Editing a nanobody against a MerR family regulator

Helices that mix leucines with arginines and acidic residues pose an awkward problem: a binder must cover the greasy patches without stranding the neighbouring charges away from water. Here such a surface belonged to a MerR family transcriptional regulator from Actinomycetes, and the binder was a nanobody. All structures and outcomes were computed by structure prediction, and none was measured in an assay.

Target sequence: MTTVYALAVPARLSLDRFARQANLHPVMVRRYVALGLLDCSRDAAGELWFSPAAVRRVARVQRLHTDLSLNYTAIGLVMDLLDRVDELESALRRSQARGHEPADPEVPGSAA

Starting nanobody: EVQLVESGGGLVQAGGSLRLSCVASGIIPITSILAWYRQPPGNERDWVATIVLGITFYADSVKGRFTVSRDNAKNTLYLQMNSLEPEDTATYYCWDFDRNIWGQGTLVTVSS

Structure prediction before any mutation:
Amino acid sequence: MTTVYALAVPARLSLDRFARQANLHPVMVRRYVALGLLDCSRDAAGELWFSPAAVRRVARVQRLHTDLSLNYTAIGLVMDLLDRVDELESALRRSQARGHEPADPEVPGSAA
Amino acid sequence: EVQLVESGGGLVQAGGSLRLSCVASGIIPITSILAWYRQPPGNERDWVATIVLGITFYADSVKGRFTVSRDNAKNTLYLQMNSLEPEDTATYYCWDFDRNIWGQGTLVTVSS
Repeated sequence: MTTVYALAVPARLSLDRFARQANLHPVMVRRYVALGLLDCSRDAAGELWFSPAAVRRVARVQRLHTDLSLNYTAIGLVMDLLDRVDELESALRRSQARGHEPADPEVPGSAA
Repeated sequence: EVQLVESGGGLVQAGGSLRLSCVASGIIPITSILAWYRQPPGNERDWVATIVLGITFYADSVKGRFTVSRDNAKNTLYLQMNSLEPEDTATYYCWDFDRNIWGQGTLVTVSS
């Protein structure tokens, strides 16, 4: 009788649901994981779980392959480098932002 | 709201060369995937070349004759076209892959 809130926010997708949403055969989903193009998590039973946000990443891989004729190995290298650059840029911005903050109340308010 | 503007097109005889430029009105991240496409008269747009992080890819029909390059300081994408053939006649477009932004195009006509 209480089904309202358990369905509001699916935190992760099974392989089959992810494959359907990404319009990609489950075999190819596993291949994308093996090639490092797609991240997933594995539970204690060995089942694979995917973020719903990764559907866009699969679409991007497919567009790179189809529209720009890149093979999957080249796509993997390019996407890894792009991810690394994004991570470094984000870390740099956070470091610069913290350096310009006038005060950090948590540091002086740290009482045991 | 970044705009891409191509220039450098014109009339050239077969065997000649042209250099196309694509200038962005705003900052294009170094991680951007940039490409050249062309649309021959009465046909669909065809992929020509891609550049990302200094890595280049080419359609078979232009490989060895065309060179894509990028000058990040000038916010400019280039296409050097050598050994031009009448089949290269097209409107050439630059394209930002992730933003899905196209330039207005520059016409290249190769006469025999």

Residues are numbered sequentially along each chain, not by an antibody scheme. In the starting model, the binder's CDR1 and CDR2 loops lay against a hydrophobic patch around target Leu82, while CDR3 met target Arg60, Arg63, Leu64 and Leu68. Each round edited the binder and compared it with the best design so far, the parent sequence.

Round 1. The pair p.Leu53Phe and p.Phe97Tyr was predicted to be strongly unfavorable for binding, and was dropped. In the parent sequence, Leu53 of CDR2 lay against target Leu81 and Leu82, and Phe97 of CDR3 against target Arg60, Arg63, Leu64 and Leu68. The variant could not be placed reliably. Either added bulk or a poorly accommodated hydroxyl might have been responsible.

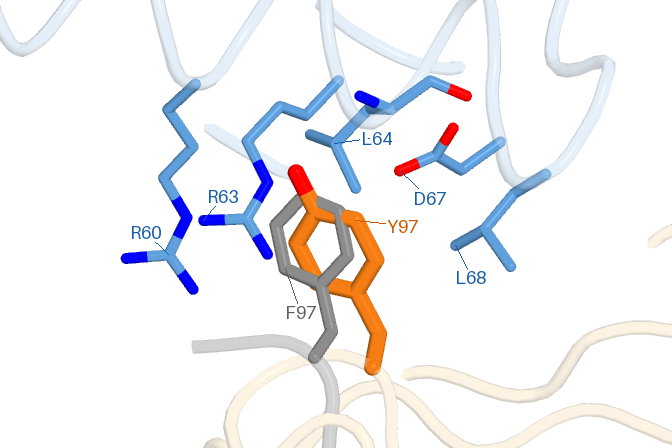
The p.Phe97Tyr edit near target Arg60, Arg63, Leu64 and Leu68, with the old side chain gray, the new one orange and target residues blue. Each close-up shows one of several predicted models, with close polar atoms joined by dashes; the text follows the consensus of the predictions, so the two can differ.

Round 2. With p.Ile33Leu in CDR1, the binder was predicted to hold the target more loosely, so the parent sequence stayed. Ile33 had rested on target Leu82, whereas the variant found no dependable pose. These side chains are isomers, which suggested that shape mattered beyond hydrophobicity.

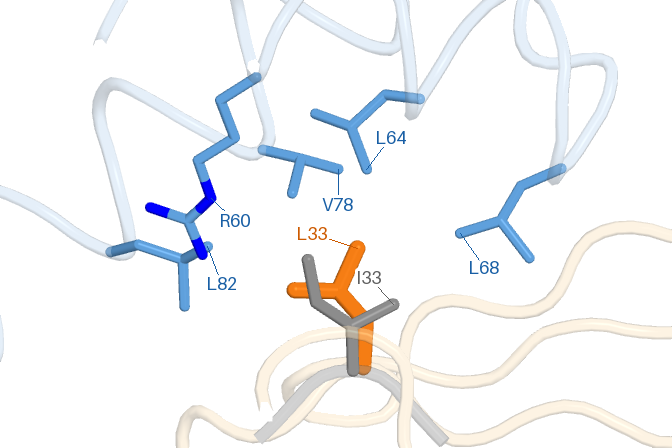
The p.Ile33Leu edit with target Arg60, Leu64, Leu68, Val78 and Leu82.

Round 3. The CDR1 edit p.Ile30Arg was expected to raise affinity, and it was carried forward. Ile30 had only grazed target Glu89. A positive charge is a plausible neighbour for that carboxylate, but Arg30 made no persistent contact in this model, so the contacts did not explain the gain.

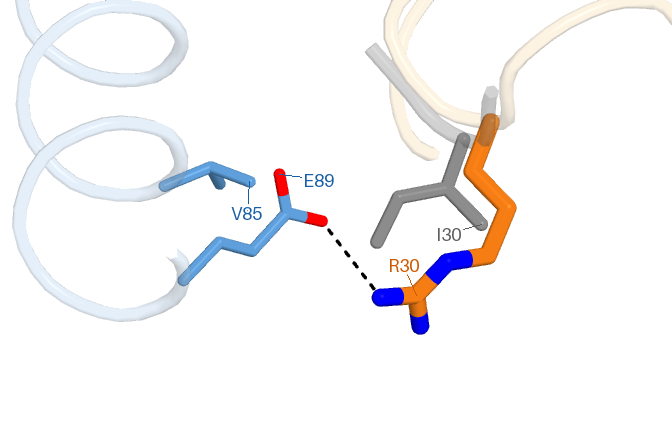
The p.Ile30Arg edit beside target Val85 and Glu89.

Round 4. The edit p.Leu53Tyr was expected to weaken the complex greatly, and was discarded. Leu53 had nestled against target Leu81, Leu82 and Val85, and with tyrosine the pose became uncertain. Together with round 1, this suggested that the patch accommodated an aromatic ring at this position poorly.

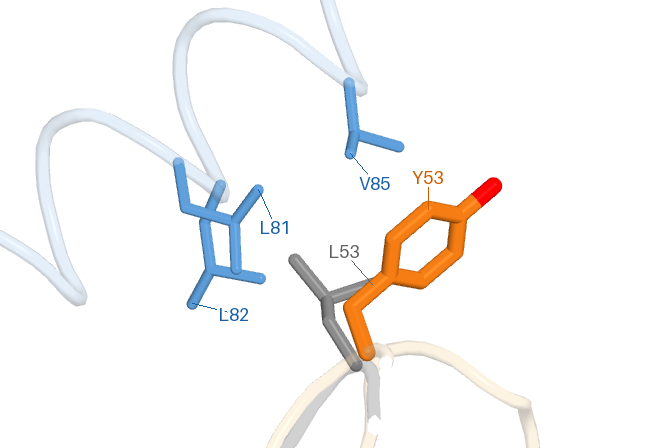
The p.Leu53Tyr edit against target Leu81, Leu82 and Val85.

Round 5. Combining p.Thr50Leu and p.Phe97Leu was computed to be very unfavorable for binding, and neither was kept. Thr50 of CDR2 had brushed target Leu68, while Phe97 had leaned on target Arg63, Leu64 and Leu68 and hydrogen-bonded to Arg63 through its backbone. No trustworthy pose emerged to show which edit did the harm.

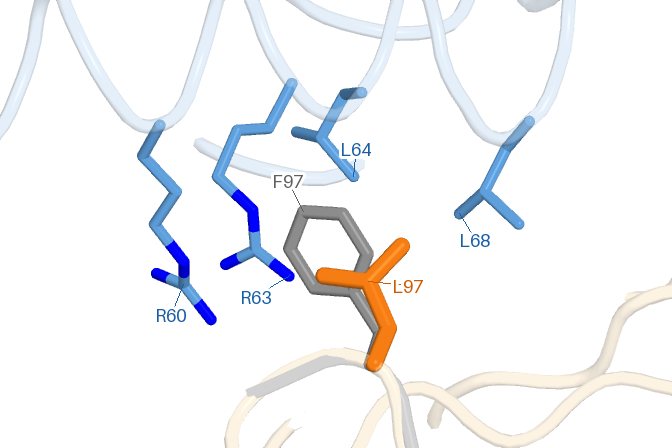
The p.Phe97Leu edit, laid onto the earlier pose, with target Arg60, Arg63, Leu64 and Leu68.

Round 6. Once p.Phe57Gly and p.Phe97Leu were introduced, the binder was predicted to grip more tightly, and this became the parent sequence. The pose shifted. Phe57 of CDR2 had covered target Leu70, Ala74 and Val78, whereas Gly57 just skimmed Asp67 and Leu68. Leu97 lay against target Ala59, Arg60 and Arg63. Binder Thr31 gained a hydrogen bond to target Asp86, and binder Ile33 moved from target Leu82 to Arg60. Framework Tyr37 and Trp47 lost their respective contacts with target Asp67 and Leu68. Removing bulk may have allowed this reseating, though neither edit could be credited alone.

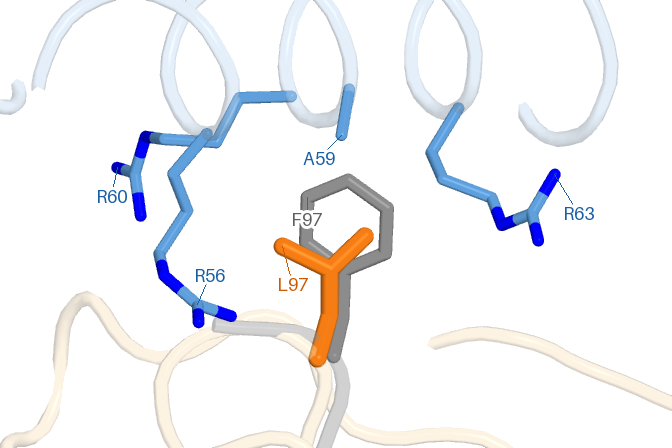
The p.Phe97Leu edit, with the old binder laid onto the new pose, near target Arg56, Ala59, Arg60 and Arg63.

Round 7. Together, p.Ile27Val and p.Leu97Phe were expected to leave affinity about the same, and the parent sequence was retained. Neither residue at CDR1 position 27 engaged the target steadily. Phe97 met the same target residues as Leu97 (Ala59, Arg60 and Arg63), so this spot seemed to accept either hydrophobe. Binder Ile33 lost contact with target Leu64, and binder Trp47 lost a hydrogen bond to target Asp67, at no evident net cost.

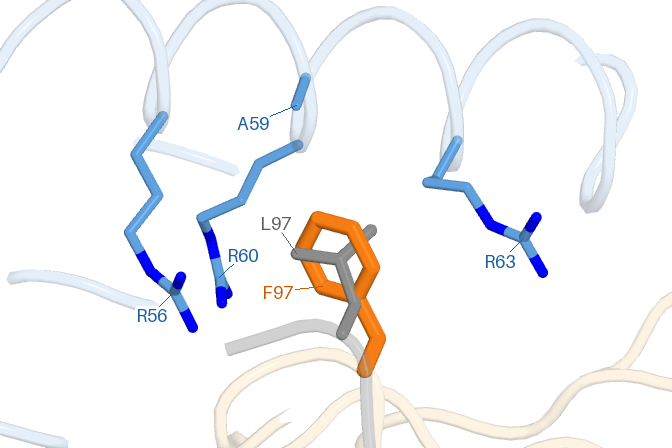
The p.Leu97Phe edit with target Arg56, Ala59, Arg60 and Arg63.

Round 8. The edits p.Gly57Leu and p.Arg99His were expected to weaken the complex severely, and were set aside. Gly57 had sat at the edge of target Asp67 and Leu68, while Arg99 of CDR3 had no lasting contact. The variant had no reliable pose. Crowding at position 57 was a plausible cause, although the histidine could not be excluded.

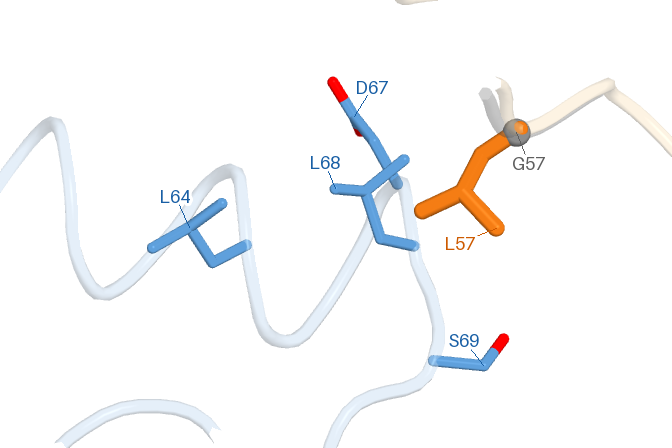
The p.Gly57Leu edit, laid onto the earlier pose, with target Leu64, Asp67, Leu68 and Ser69.

Round 9. The pair p.Arg30Val and p.Ile33Val was predicted to be unfavorable for binding, and was not kept. In the shifted pose, Arg30 had formed a salt bridge with target Glu89, whereas Val30 only brushed Val85 and Glu89. Val33 still reached target Arg60 but lost the Leu64 contact that Ile33 had made. Either the missing charge pair or the thinner packing could have mattered.

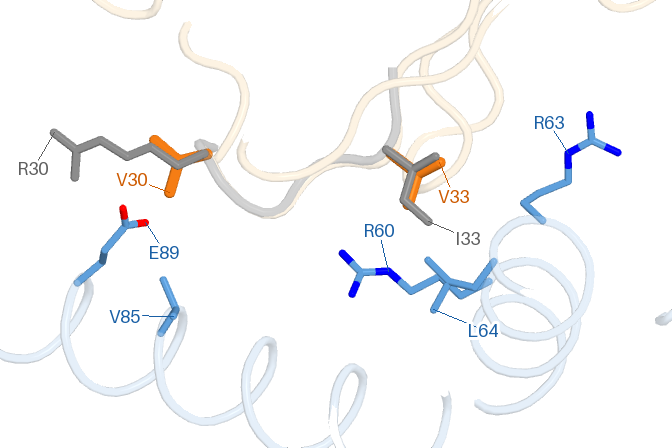
The p.Ile33Val and p.Arg30Val edits with target Arg60, Arg63, Leu64, Val85 and Glu89.

Round 10. With p.Asn100Asp in CDR3, the binder was predicted to bind much as before, so the parent sequence stood. Asn100 had been in marginal contact with target Arg56, and Asp100 made no stable contact. Placing an acid near an arginine did not guarantee a salt bridge.

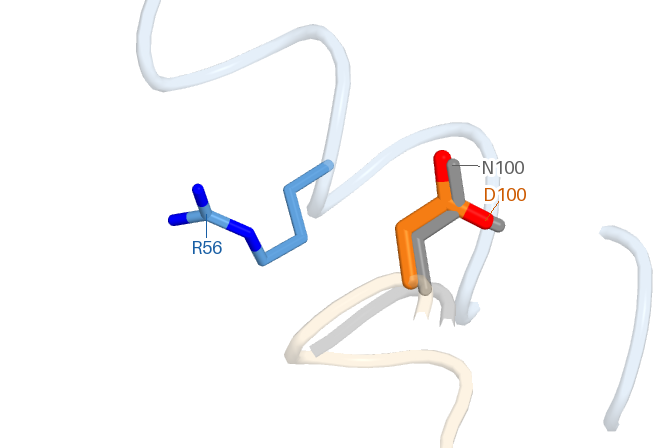
The p.Asn100Asp edit near target Arg56.

Round 11. The reversions p.Arg30Ile and p.Gly57Phe were expected to lower affinity sharply, and were rejected. They removed the charge that paired with target Glu89 and put a ring where glycine had skirted target Asp67 and Leu68. No convincing pose remained. The variant was simply the starting nanobody with Leu97, so that leucine seemed insufficient to support the new pose by itself.

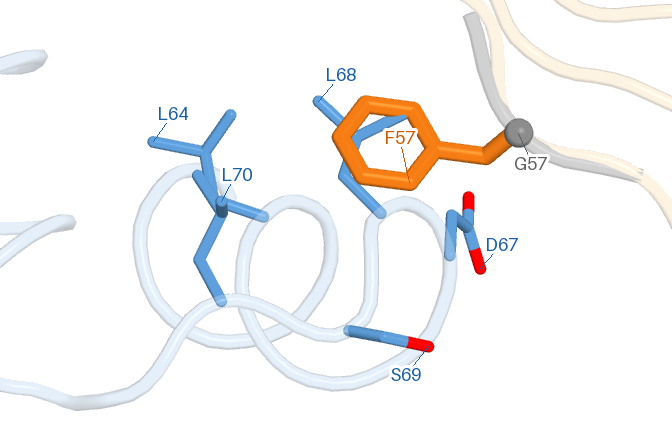
The p.Gly57Phe edit, laid onto the earlier pose, with target Leu64, Asp67, Leu68, Ser69 and Leu70.

Round 12. Pairing p.Leu97Phe with p.Asp98Ser was expected to weaken the complex greatly, and the parent sequence stayed. Leu97 had lain along target Ala59, Arg60 and Arg63. Asp98 of CDR3 had formed a salt bridge with target Arg60 and a backbone hydrogen bond to Arg56. The variant could not be positioned with confidence. Since Phe97 was tolerated in round 7, losing the carboxylate was the likelier cause.

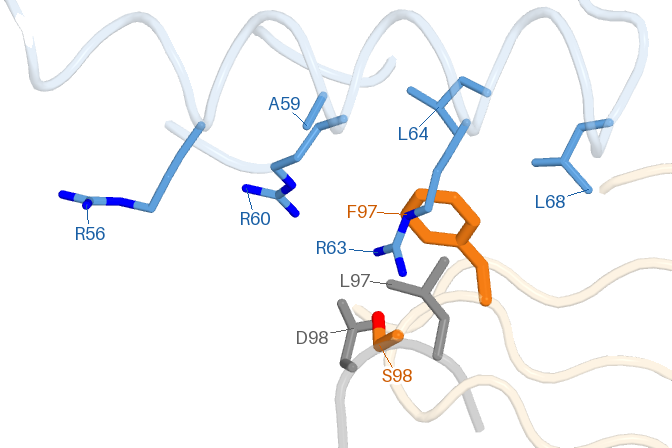
The p.Leu97Phe and p.Asp98Ser edits with target Arg56, Ala59, Arg60, Arg63, Leu64 and Leu68.

Round 13. The combination of p.Leu53Thr and p.Asn100Tyr was computed to be unfavorable for binding, and was dropped. Leu53 had pressed against target Leu82, which the shorter, more polar Thr53 scarcely reached. Tyr100 made fuller contact with target Arg56 than Asn100 had. Lost hydrophobic packing may have outweighed that gain, but the edits were not separated.

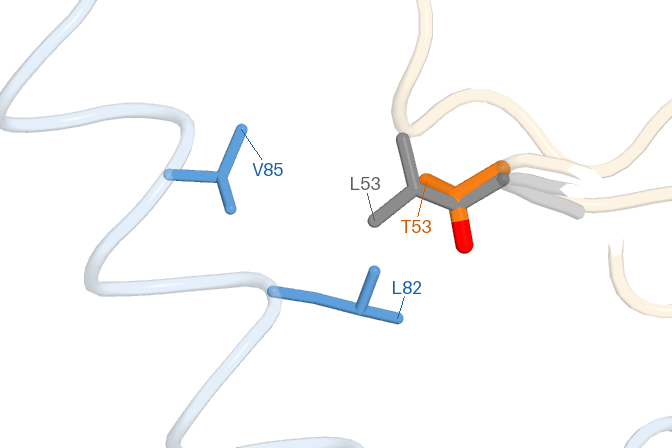
The p.Leu53Thr edit beside target Leu82 and Val85.

Round 14. With p.Gly57Ser alone, the binder was predicted to bind far more loosely, and glycine was retained. Gly57 had lightly touched target Asp67 and Leu68, and even serine's small side chain left no credible pose. The shifted arrangement may have lacked room here, or needed a backbone conformation that glycine adopts most easily.

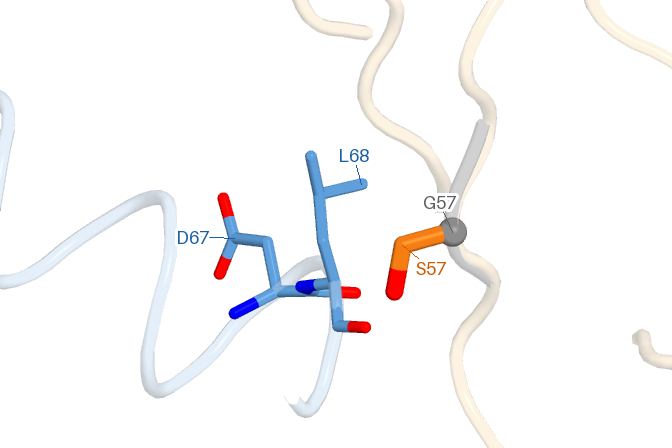
The p.Gly57Ser edit, laid onto the earlier pose, with target Asp67 and Leu68.

Round 15. The edits p.Arg30Thr and p.Gly57Tyr were expected to lower affinity steeply, and were discarded. Threonine could not replace the salt bridge to target Glu89, and tyrosine added bulk beside target Asp67 and Leu68. The pose was again unresolved. Given round 14, losing glycine might have been enough.

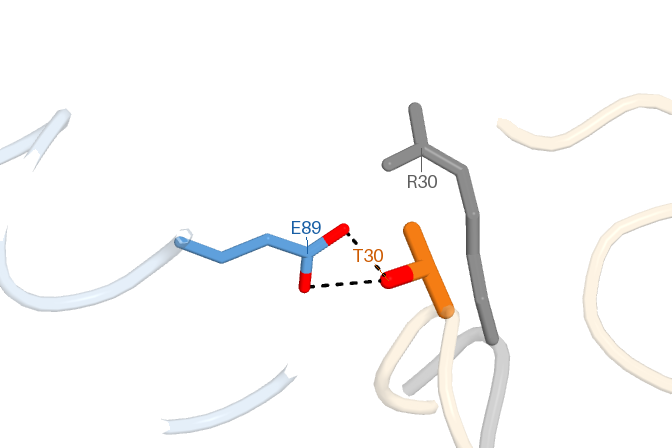
The p.Arg30Thr edit near target Glu89.

Round 16. The CDR1 edits p.Ile33Phe and p.Ala35Phe were expected to strengthen the complex, and both were kept. Ile33 had contacted target Arg60 and Leu64, and Phe33 extended this to Arg63 and Leu82. Ala35 had made no steady contact, whereas Phe35 lay against target Arg63. Aromatic rings pack well against both leucine and arginine, which may explain the joint gain. It came even though binder Trp47 lost its hydrogen bond to target Asp67 and binder Leu97 left target Arg63.

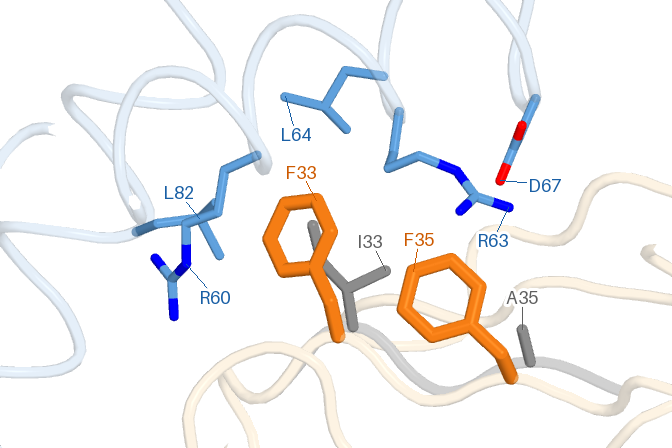
The p.Ile33Phe and p.Ala35Phe edits with target Arg60, Arg63, Leu64, Asp67 and Leu82.

The round 16 design was the best overall, with a confidently modelled interface and predicted binding far better than at the start. It carried p.Ile30Arg, p.Ile33Phe, p.Ala35Phe, p.Phe57Gly and p.Phe97Leu.

Final nanobody: EVQLVESGGGLVQAGGSLRLSCVASGIIPRTSFLFWYRQPPGNERDWVATIVLGITGYADSVKGRFTVSRDNAKNTLYLQMNSLEPEDTATYYCWDLDRNIWGQGTLVTVSS

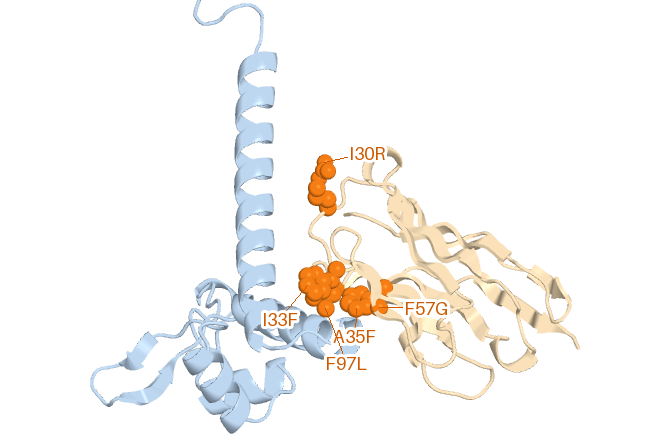
The final complex, with the target pale blue, the binder pale orange and the side chains that differ from the start as orange spheres.

For this target, the predictions favored a hydrophobic centre with matched charges around it. On the binder, Phe33 and Phe35 together covered target Arg60, Arg63, Leu64 and Leu82. Val52 and Leu53 added aliphatic packing on target Leu82, and position 97 took leucine or, before the last round, phenylalanine near target Ala59. The favored charges were binder Arg30 opposite target Glu89 and binder Asp98 opposite target Arg60. Binder Thr31, Tyr37 and Thr50 supplied hydrogen bonds to target Asp86, Arg63 and Asp67 respectively, though their individual worth was not established.

The clearest things to avoid, by these predictions, were tyrosine at binder position 53 and, in the final pose, replacing Gly57 even with serine. Variants with leucine or valine at 33, phenylalanine or threonine at 53, or no charge at 30 or 98 also fared worse, although most of those edits came paired with another.